Biochemist: The target is a bacterial DNA-binding transcriptional regulator of the AcrR family, with this sequence: MGRPREFDDTAAVDAAMEVFWRKGYEATTTQDLCDSTGLGRGSLYNAFGSKRGLYEAALRRYSVVGPQGQLEILERPGSVKERLRALMVWCVDVDMADPERKGCLAINAAVDASGRTSEIAELAHKQFVRLEQTICHLMAVGQSTGELSTERSPLQAARFFQSAYYGLRVLGKVTDDRAALLDVIEGTLSAL

The starting design is a 64-residue minibinder: MKTLEEIAREIALKYAKENGLTPINNEVYPYTYELDDEEYAVFSFPFKKDGKTYIVSVRLPIER

In silico complex, binder last:
């Protein structure tokens, strides 16, 4: 259990997060982290304990900054389907416009995790559950208004949507075929 | 003294009046989440405009 030093390390974590997001955990070197944060090797290890400790700090930071765009879209006035479509289109366009196709750091971390019980897996899982709960809330509202089918429970519908949404984030890393991704969006929404 | 739900309903109804939205029902689905060490409650209220469903969501901080 390391305690942070008495200095503001948010800027260092943000810089490290960008490097880990771009290169992935394994390919990121200590020198990369020194270069990006402006800190010496000793200062990094004193503050974060290890490369893994800094990666965990970056994931915790991502759990704060990453959801803000999603929540802004999901809280806009409009129908449930309009909000969900806006989220999916937004992620497709953001991911495809990124020349490095970095995708979602939480998904990337989950893929890299060595098992369910690692701290990395737990941090990613918390972020996934947060979005699931937000979407479940919207599904319940949409079912109450008659907009959405009641064939599935709100939680089942949320899990279905979220799986498709994360699939788009993964596919967007490797394809230039926007029309194919739009097919997934429309197929997902038509099933709600 | 007003509850968070009552405050949220007043905000949503004001928005609805200003934007020509008609309430569908009195149901509300509250939800809470934490973001950046702050806790929030979100209240979603269903409306209609021109026969189309609109949902107005109001986010309020939960004070500790």
């Amino acid at each position: 259990m390391g305690r942070p030093r008495e200095f503001d390390d948010t800027a260092a974590v943000d810089a490290a997060m960008e490097v880990f997001w771009r290169k992935g955990y394994e390919a990121t070197t200590t020198q990369d982290l020194c270069d990006s944060t402006g800190l010496g090797r000793g200062s990094l290890y004193n503050a974060f304990g290890s490369k893994r400790g800094l990666y965990e700090a970056a994931l915790r930071r991502y759990s704060v900054v990453g959801p803000q765009g999603q929540l802004e879209i999901l809280e806009r006035p409009g129908s449930v389907k309009e909000r969900l479509r806006a989220l999916m289109v937004w992620c497709v366009d953001v991911d495809m416009a990124d020349p490095e196709r970095k995708g979602c750091l939480a998904i990337n971390a989950a893929v890299d995790a060595s098992g369910r019980t690692s701290e990395i897996a737990e941090l990613a899982h918390k972020q996934f559950v947060r979005l699931e709960q937000t979407i479940c809330h919207l599904m319940a509202v949409g079912q109450s208004t008659g907009e959405l089918s009641t064939e599935r429970s709100p939680l089942q519908a949320a899990r279905f949507f979220q799986s498709a949404y994360y699939g788009l984030r993964v596919l967007g890393k490797v394809t230039d075929d926007r029309a194919a991704l739009l097919d997934v969006i429309e197929g997902t929404l038509s099933a709600l | 003294m007003k509850t968070l739900e009552e405050i949220a309903r007043e905000i949503a109804l004001k928005y609805a009046k200003e934007n020509g939205l008609t309430p569908i029902n009195n149901e509300v689905y509250p939800y809470t989440y934490e973001l950046d060490d702050e806790e929030y409650a979100v209240f979603s209220f269903p409306f209609k405009k021109d026969g189309k469903t609109y949902i107005v969501s109001v986010r309020l901080p939960i004070e500790r």

How does it sit?

Structural biologist: The structures here are all computed, so every effect on binding is a prediction, not a measurement. The binder lays three strands against the target's helices and loops. Its first strand runs from the target's Ser144 past His137 to Val64, its second hydrogen-bonds to His137, and its third makes a backbone hydrogen bond with the target's Gly78.

Biochemist: What happens with E27L and Y29M?

Structural biologist: The binder's loop residue Glu27 grazes the target's Ser144, while Tyr29, on the first strand, rests on Ala140, Val141 and Ser144. The pair is predicted to be harmless, but no improvement. Leucine still grazes Ser144, and methionine covers Ala140 and Val141, suggesting that this patch can do without an aromatic ring.

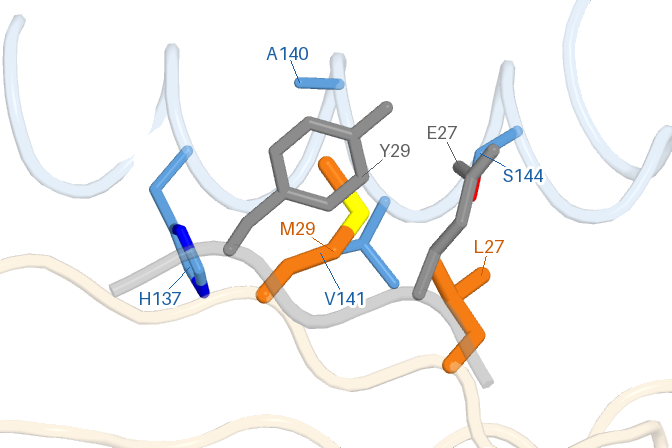
Y29M and E27L near the target's Ala140, Val141 and Ser144, with old side chains gray, new ones orange and target residues blue. Only one of the repeated predictions is pictured each time, with dashes for its possible hydrogen bonds; the text follows the consensus of the predictions, so the two can differ.

Biochemist: And Y29V with I55Y?

Structural biologist: Tyr29 covers that same patch. The binder's Ile55, on the third strand, sits against the target's Val80, Arg83 and Val141, its backbone bonded to Gly78 and Arg83. This is a large predicted loss, with no reliable docking. Tyrosine may be too bulky there, or valine too short at 29.

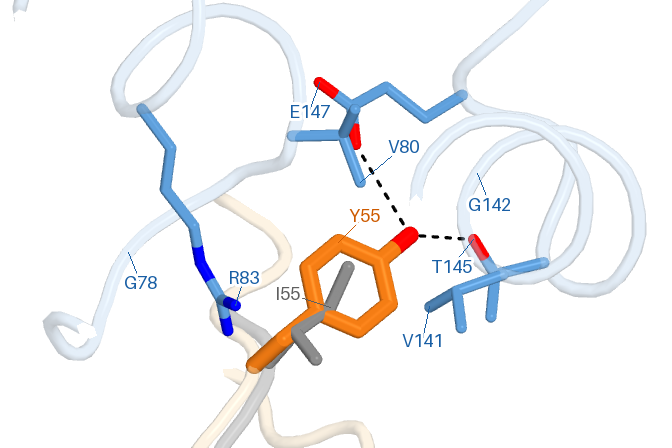
I55Y among the target's Gly78, Val80, Arg83 and Val141.

Biochemist: What about Y29F with Y31A?

Structural biologist: The binder's Tyr31 lies on the target's Thr134 and His137, along the same helix that Tyr29 touches. The mutant comes out far behind in the prediction and finds no convincing pose. Phenylalanine removes only a hydroxyl, so I suspect the gap alanine would leave.

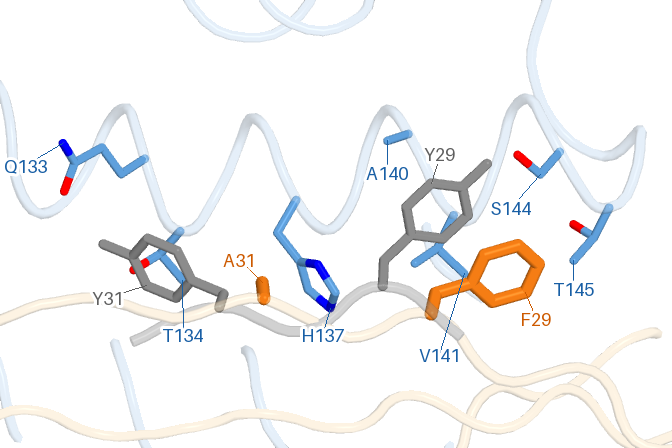
Y29F and Y31A beside the target's Thr134, His137 and Val141.

Biochemist: Suppose Y29F accompanies I55V?

Structural biologist: Tyr29 and Ile55 both touch the target's Val141. This mutant is a better predicted binder and becomes the running best. Phe29 contacts Val141 and Ser144, while Val55 gives up Val80 but keeps its other contacts, including the backbone bonds. Slightly smaller nonpolar groups may fit more comfortably, though neither mutation can take sole credit.

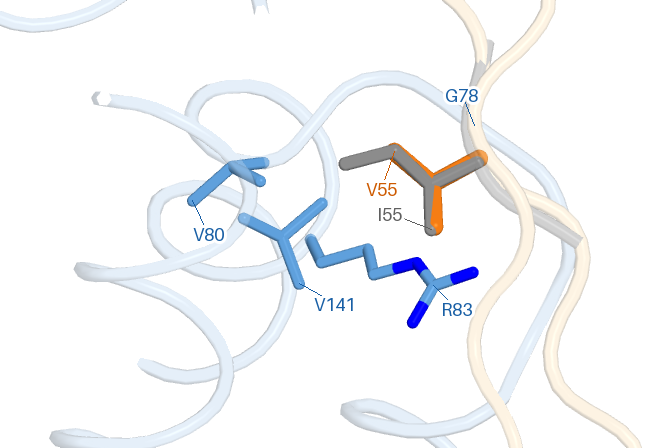
I55V with the target's Gly78, Val80, Arg83 and Val141.

Biochemist: What does S57M do to that design?

Structural biologist: The binder's Ser57, on the third strand, touches the target's Glu75 and hydrogen-bonds to Arg83. Methionine is predicted to diminish binding sharply, and no dependable pose emerges. A long greasy chain probably crowds these charged residues and cannot replace the hydroxyl's bond.

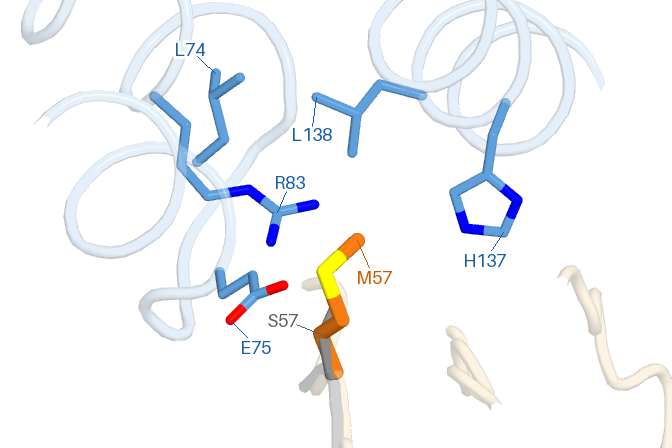
S57M near the target's Glu75 and Arg83.

Biochemist: And T53P?

Structural biologist: Earlier on that strand, the binder's Thr53 touches the target's Thr145 and hydrogen-bonds to Glu147. Proline is a predicted gain and joins the running best. It simply rests against Glu147, so contacts don't explain the result; perhaps its ring steadies the backbone.

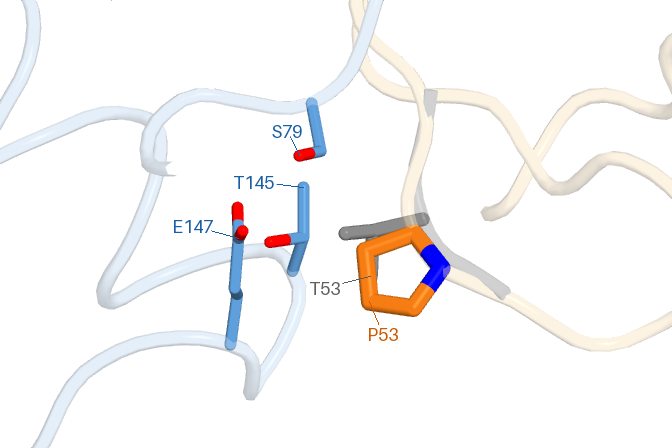
T53P beside the target's Thr145 and Glu147.

Biochemist: How about D36V with S44Y?

Structural biologist: The binder's loop residue Asp36 touches the target's Val64, and Ser44, on the second strand, hydrogen-bonds to His137 and touches Val141. Together the mutations are predicted to be very harmful, leaving the docking uncertain. Tyrosine may not fit in serine's space, although valine could contribute.

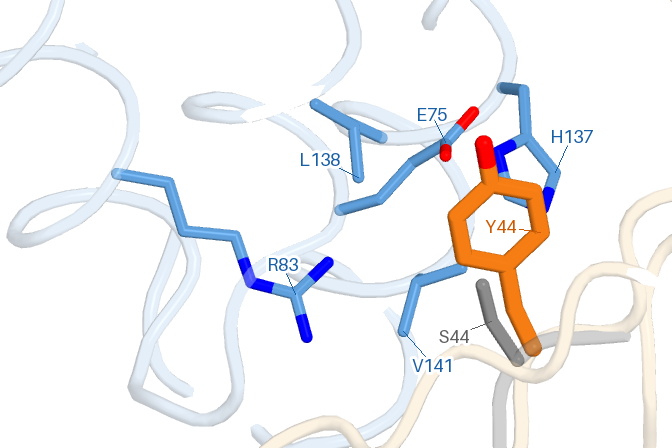
S44Y laid onto the earlier design's pose, near the target's His137 and Val141.

Biochemist: What of P46E and V55A?

Structural biologist: The binder's Pro46, on the second strand, only brushes the target's Ser144 and Thr145, while Val55 presses on Arg83 and Val141. The mutant is a poorer predicted binder. Glu46 contacts both of proline's neighbors and hydrogen-bonds to Ser144, but Ala55 retains only the backbone bonds. The lost packing plausibly outweighs the added bond.

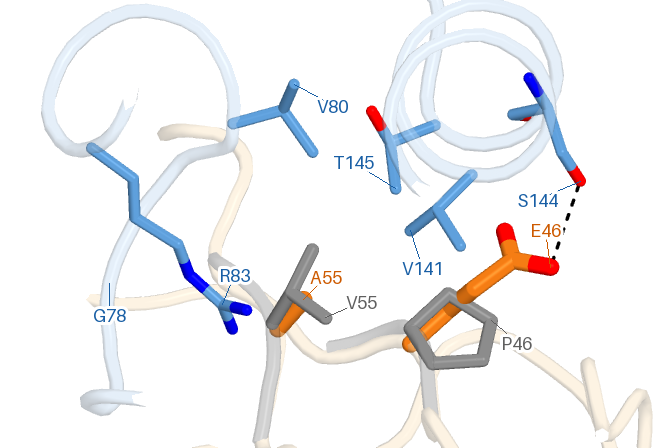
V55A and P46E with the target's Arg83, Val141, Ser144 and Thr145.

Biochemist: And F29Y with L35E?

Structural biologist: The binder's Phe29 now covers the target's Ala140, Val141 and Ser144, with a backbone bond to His137. Leu35, farther along the strand, lies on Val64 and Pro67. The predicted loss is large. Tyr29 keeps phenylalanine's contacts, but Glu35 turns to hydrogen-bond with Gln68, and the binder's Tyr33 loses its bond to Glu75. Replacing a nonpolar contact with a charge seems the likelier cause.

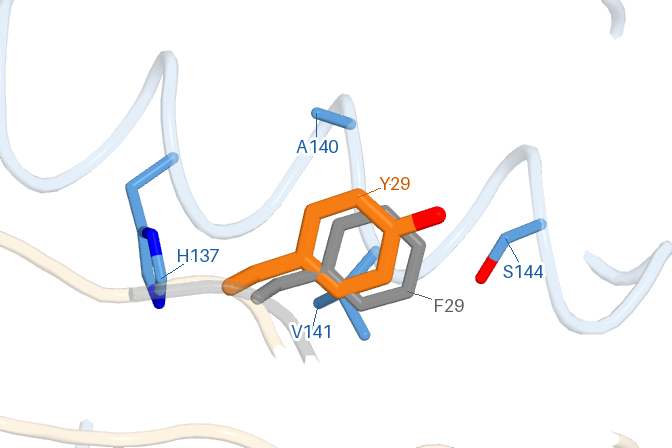
F29Y against the target's His137, Ala140, Val141 and Ser144.

Biochemist: What about F29I with Y54R?

Structural biologist: Phe29 sits as before, and the binder's Tyr54, on the third strand, covers the target's Pro77 and Gly78. This pair falls far behind in the prediction. Ile29 touches only His137 and Val141, while Arg54 leaves Pro77 and forms a salt bridge with Glu82. That bridge apparently cannot compensate for losing two rings.

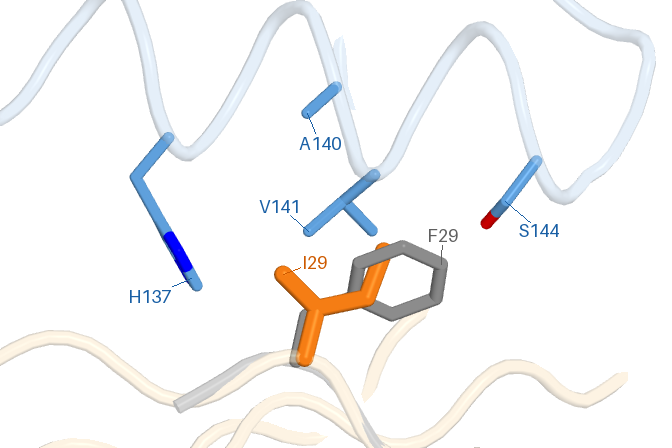
F29I near the target's His137 and Val141.

Biochemist: And Y15W with L35P?

Structural biologist: The binder's Tyr15, in its first helix, touches the target's Pro77, and Leu35 lies on Val64 and Pro67. Predicted binding diminishes greatly, with no trustworthy pose. Proline could distort the strand and remove leucine's packing, but tryptophan's bulk may matter too.

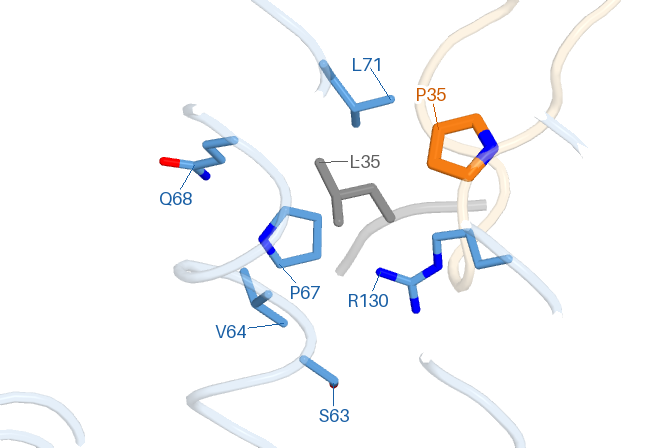
L35P laid onto the earlier design's pose, near the target's Val64 and Pro67.

Biochemist: What do Y33F and E34W do?

Structural biologist: On the first strand, the binder's Tyr33 rests on the target's Leu71 and hydrogen-bonds to Glu75, while Glu34 skims Arg130. They come out about level in the prediction and aren't kept. Phe33 holds Leu71, Trp34 makes no lasting contact, and the binder's Arg59 gains a salt bridge to Glu75, perhaps offsetting the missing hydroxyl.

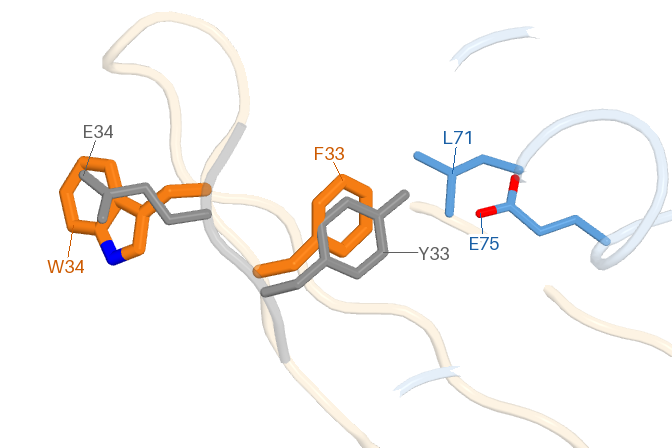
Y33F and E34W with the target's Leu71 and Glu75.

Biochemist: And P30L alone?

Structural biologist: The binder's Pro30, also on the first strand, hardly reaches the target's His137. Leucine is predicted to be neutral, so the running best stands. It makes equally little contact, which probably explains this, though the binder's Ser44 now also leans on His137.

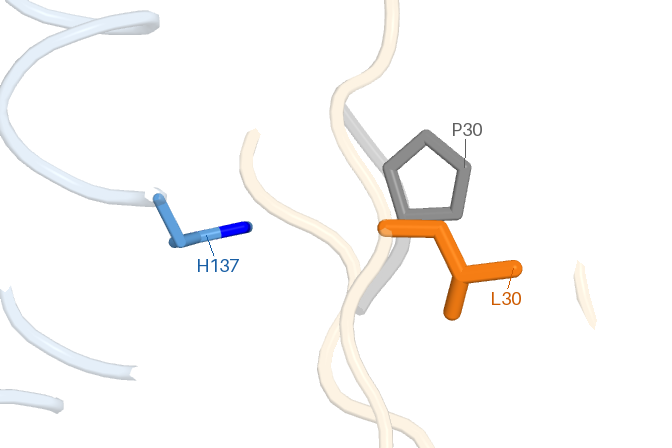
P30L near the target's His137.

Biochemist: What if P30L comes with Y31L?

Structural biologist: Pro30 is peripheral, whereas Tyr31 lies on the target's Gln133, Thr134 and His137 and hydrogen-bonds to Thr134's side chain and backbone. The pair is predicted to boost binding, and both enter the running best. Leu31 touches the same residues without those bonds, while Leu30 stays marginal. Since P30L alone changed little, Y31L probably drives the gain. Shape seems to matter more here than hydrogen bonding, consistent with alanine being too small.

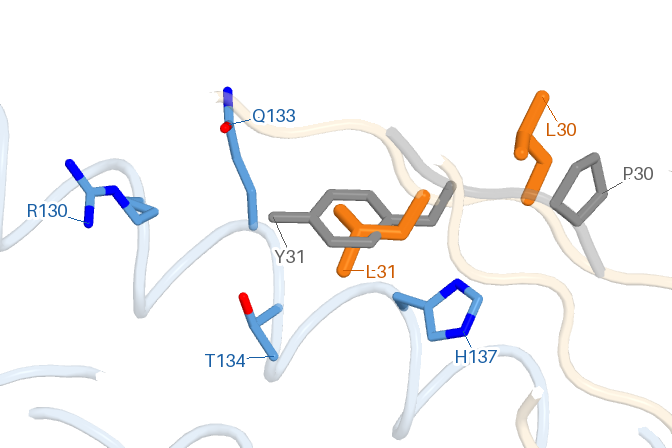
Y31L and P30L beside the target's Gln133, Thr134 and His137.

Biochemist: How about Y33Q with L35N?

Structural biologist: The binder's Tyr33 engages the target's Leu71 and Glu75, and Leu35 touches Val64. The mutant comes out behind in the prediction. Gln33 instead hydrogen-bonds to Thr134 and Arg130's backbone, and Asn35 touches Val64 and Arg130. Although the binder's Arg59 also pairs with Glu75, the polar gains seem a poor exchange for hydrophobic packing.

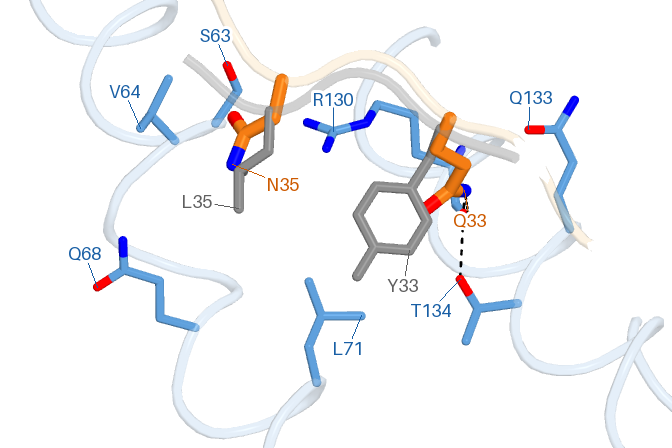
L35N and Y33Q among the target's Val64, Leu71, Arg130 and Thr134.

Biochemist: And L30F with S44N?

Structural biologist: The binder's Leu30 grazes the target's His137, while Ser44 nestles against it and hydrogen-bonds to it. This is a much poorer predicted binder. Phe30 remains marginal and Asn44 keeps the bond, but its packing shifts to Val141. The binder's Leu31 loses Gln133, and Leu35 and Asp36 lose Val64, with Asp36 bonding to Gln68. The larger residue at 44 may displace the sheet, though neither mutation is isolated.

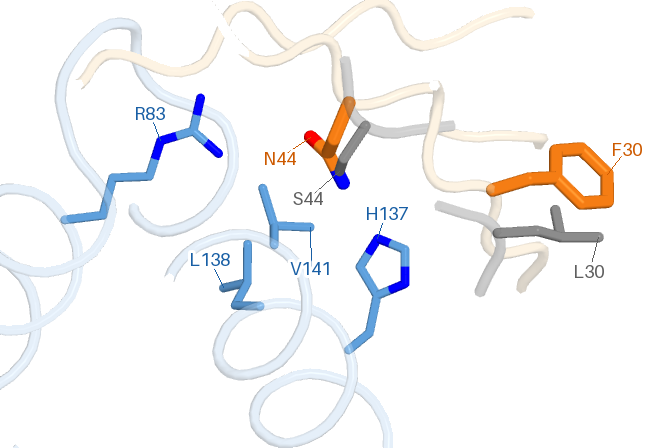
S44N and L30F near the target's His137 and Val141.

Biochemist: Which design is best overall?

Structural biologist: The one carrying Y29F, P30L, Y31L, T53P and I55V. It is a far better predicted binder than the start, with a confidently modeled interface. Its sequence is: MKTLEEIAREIALKYAKENGLTPINNEVFLLTYELDDEEYAVFSFPFKKDGKPYVVSVRLPIER

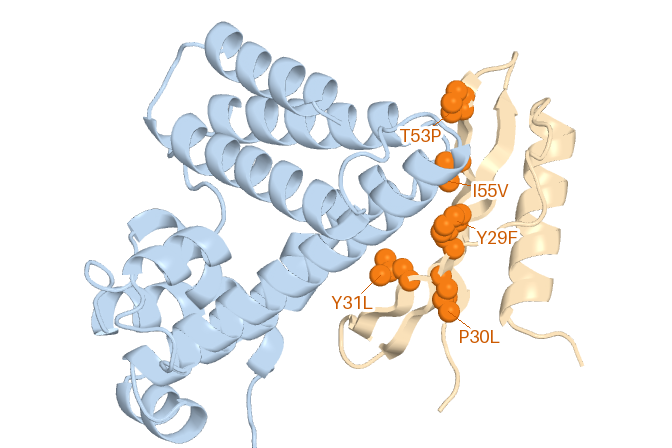
The final complex, with the target pale blue, the binder pale orange and side chains that differ from the start as orange spheres.

Biochemist: So what does this target want from a binder?

Structural biologist: The predictions favor nonpolar side chains along the binder's first strand: phenylalanine at 29 over the target's Ala140 and Val141, leucine at 31 against Thr134 and His137, an aromatic ring at 33 on Leu71, and leucine at 35 on Val64. On the third strand they favor proline at 53, tyrosine at 54 on Pro77, and valine at 55, whose backbone bonds to Gly78 and Arg83. Small serines suit 44 and 57, bonding to His137 and Arg83 respectively.

They argue against enlarging either serine, putting tyrosine at 55, trimming 31 or 55 to alanine, or trading nonpolar packing for polar contacts. Apart from the warning at 57, those cautions rest on paired mutations and are less certain.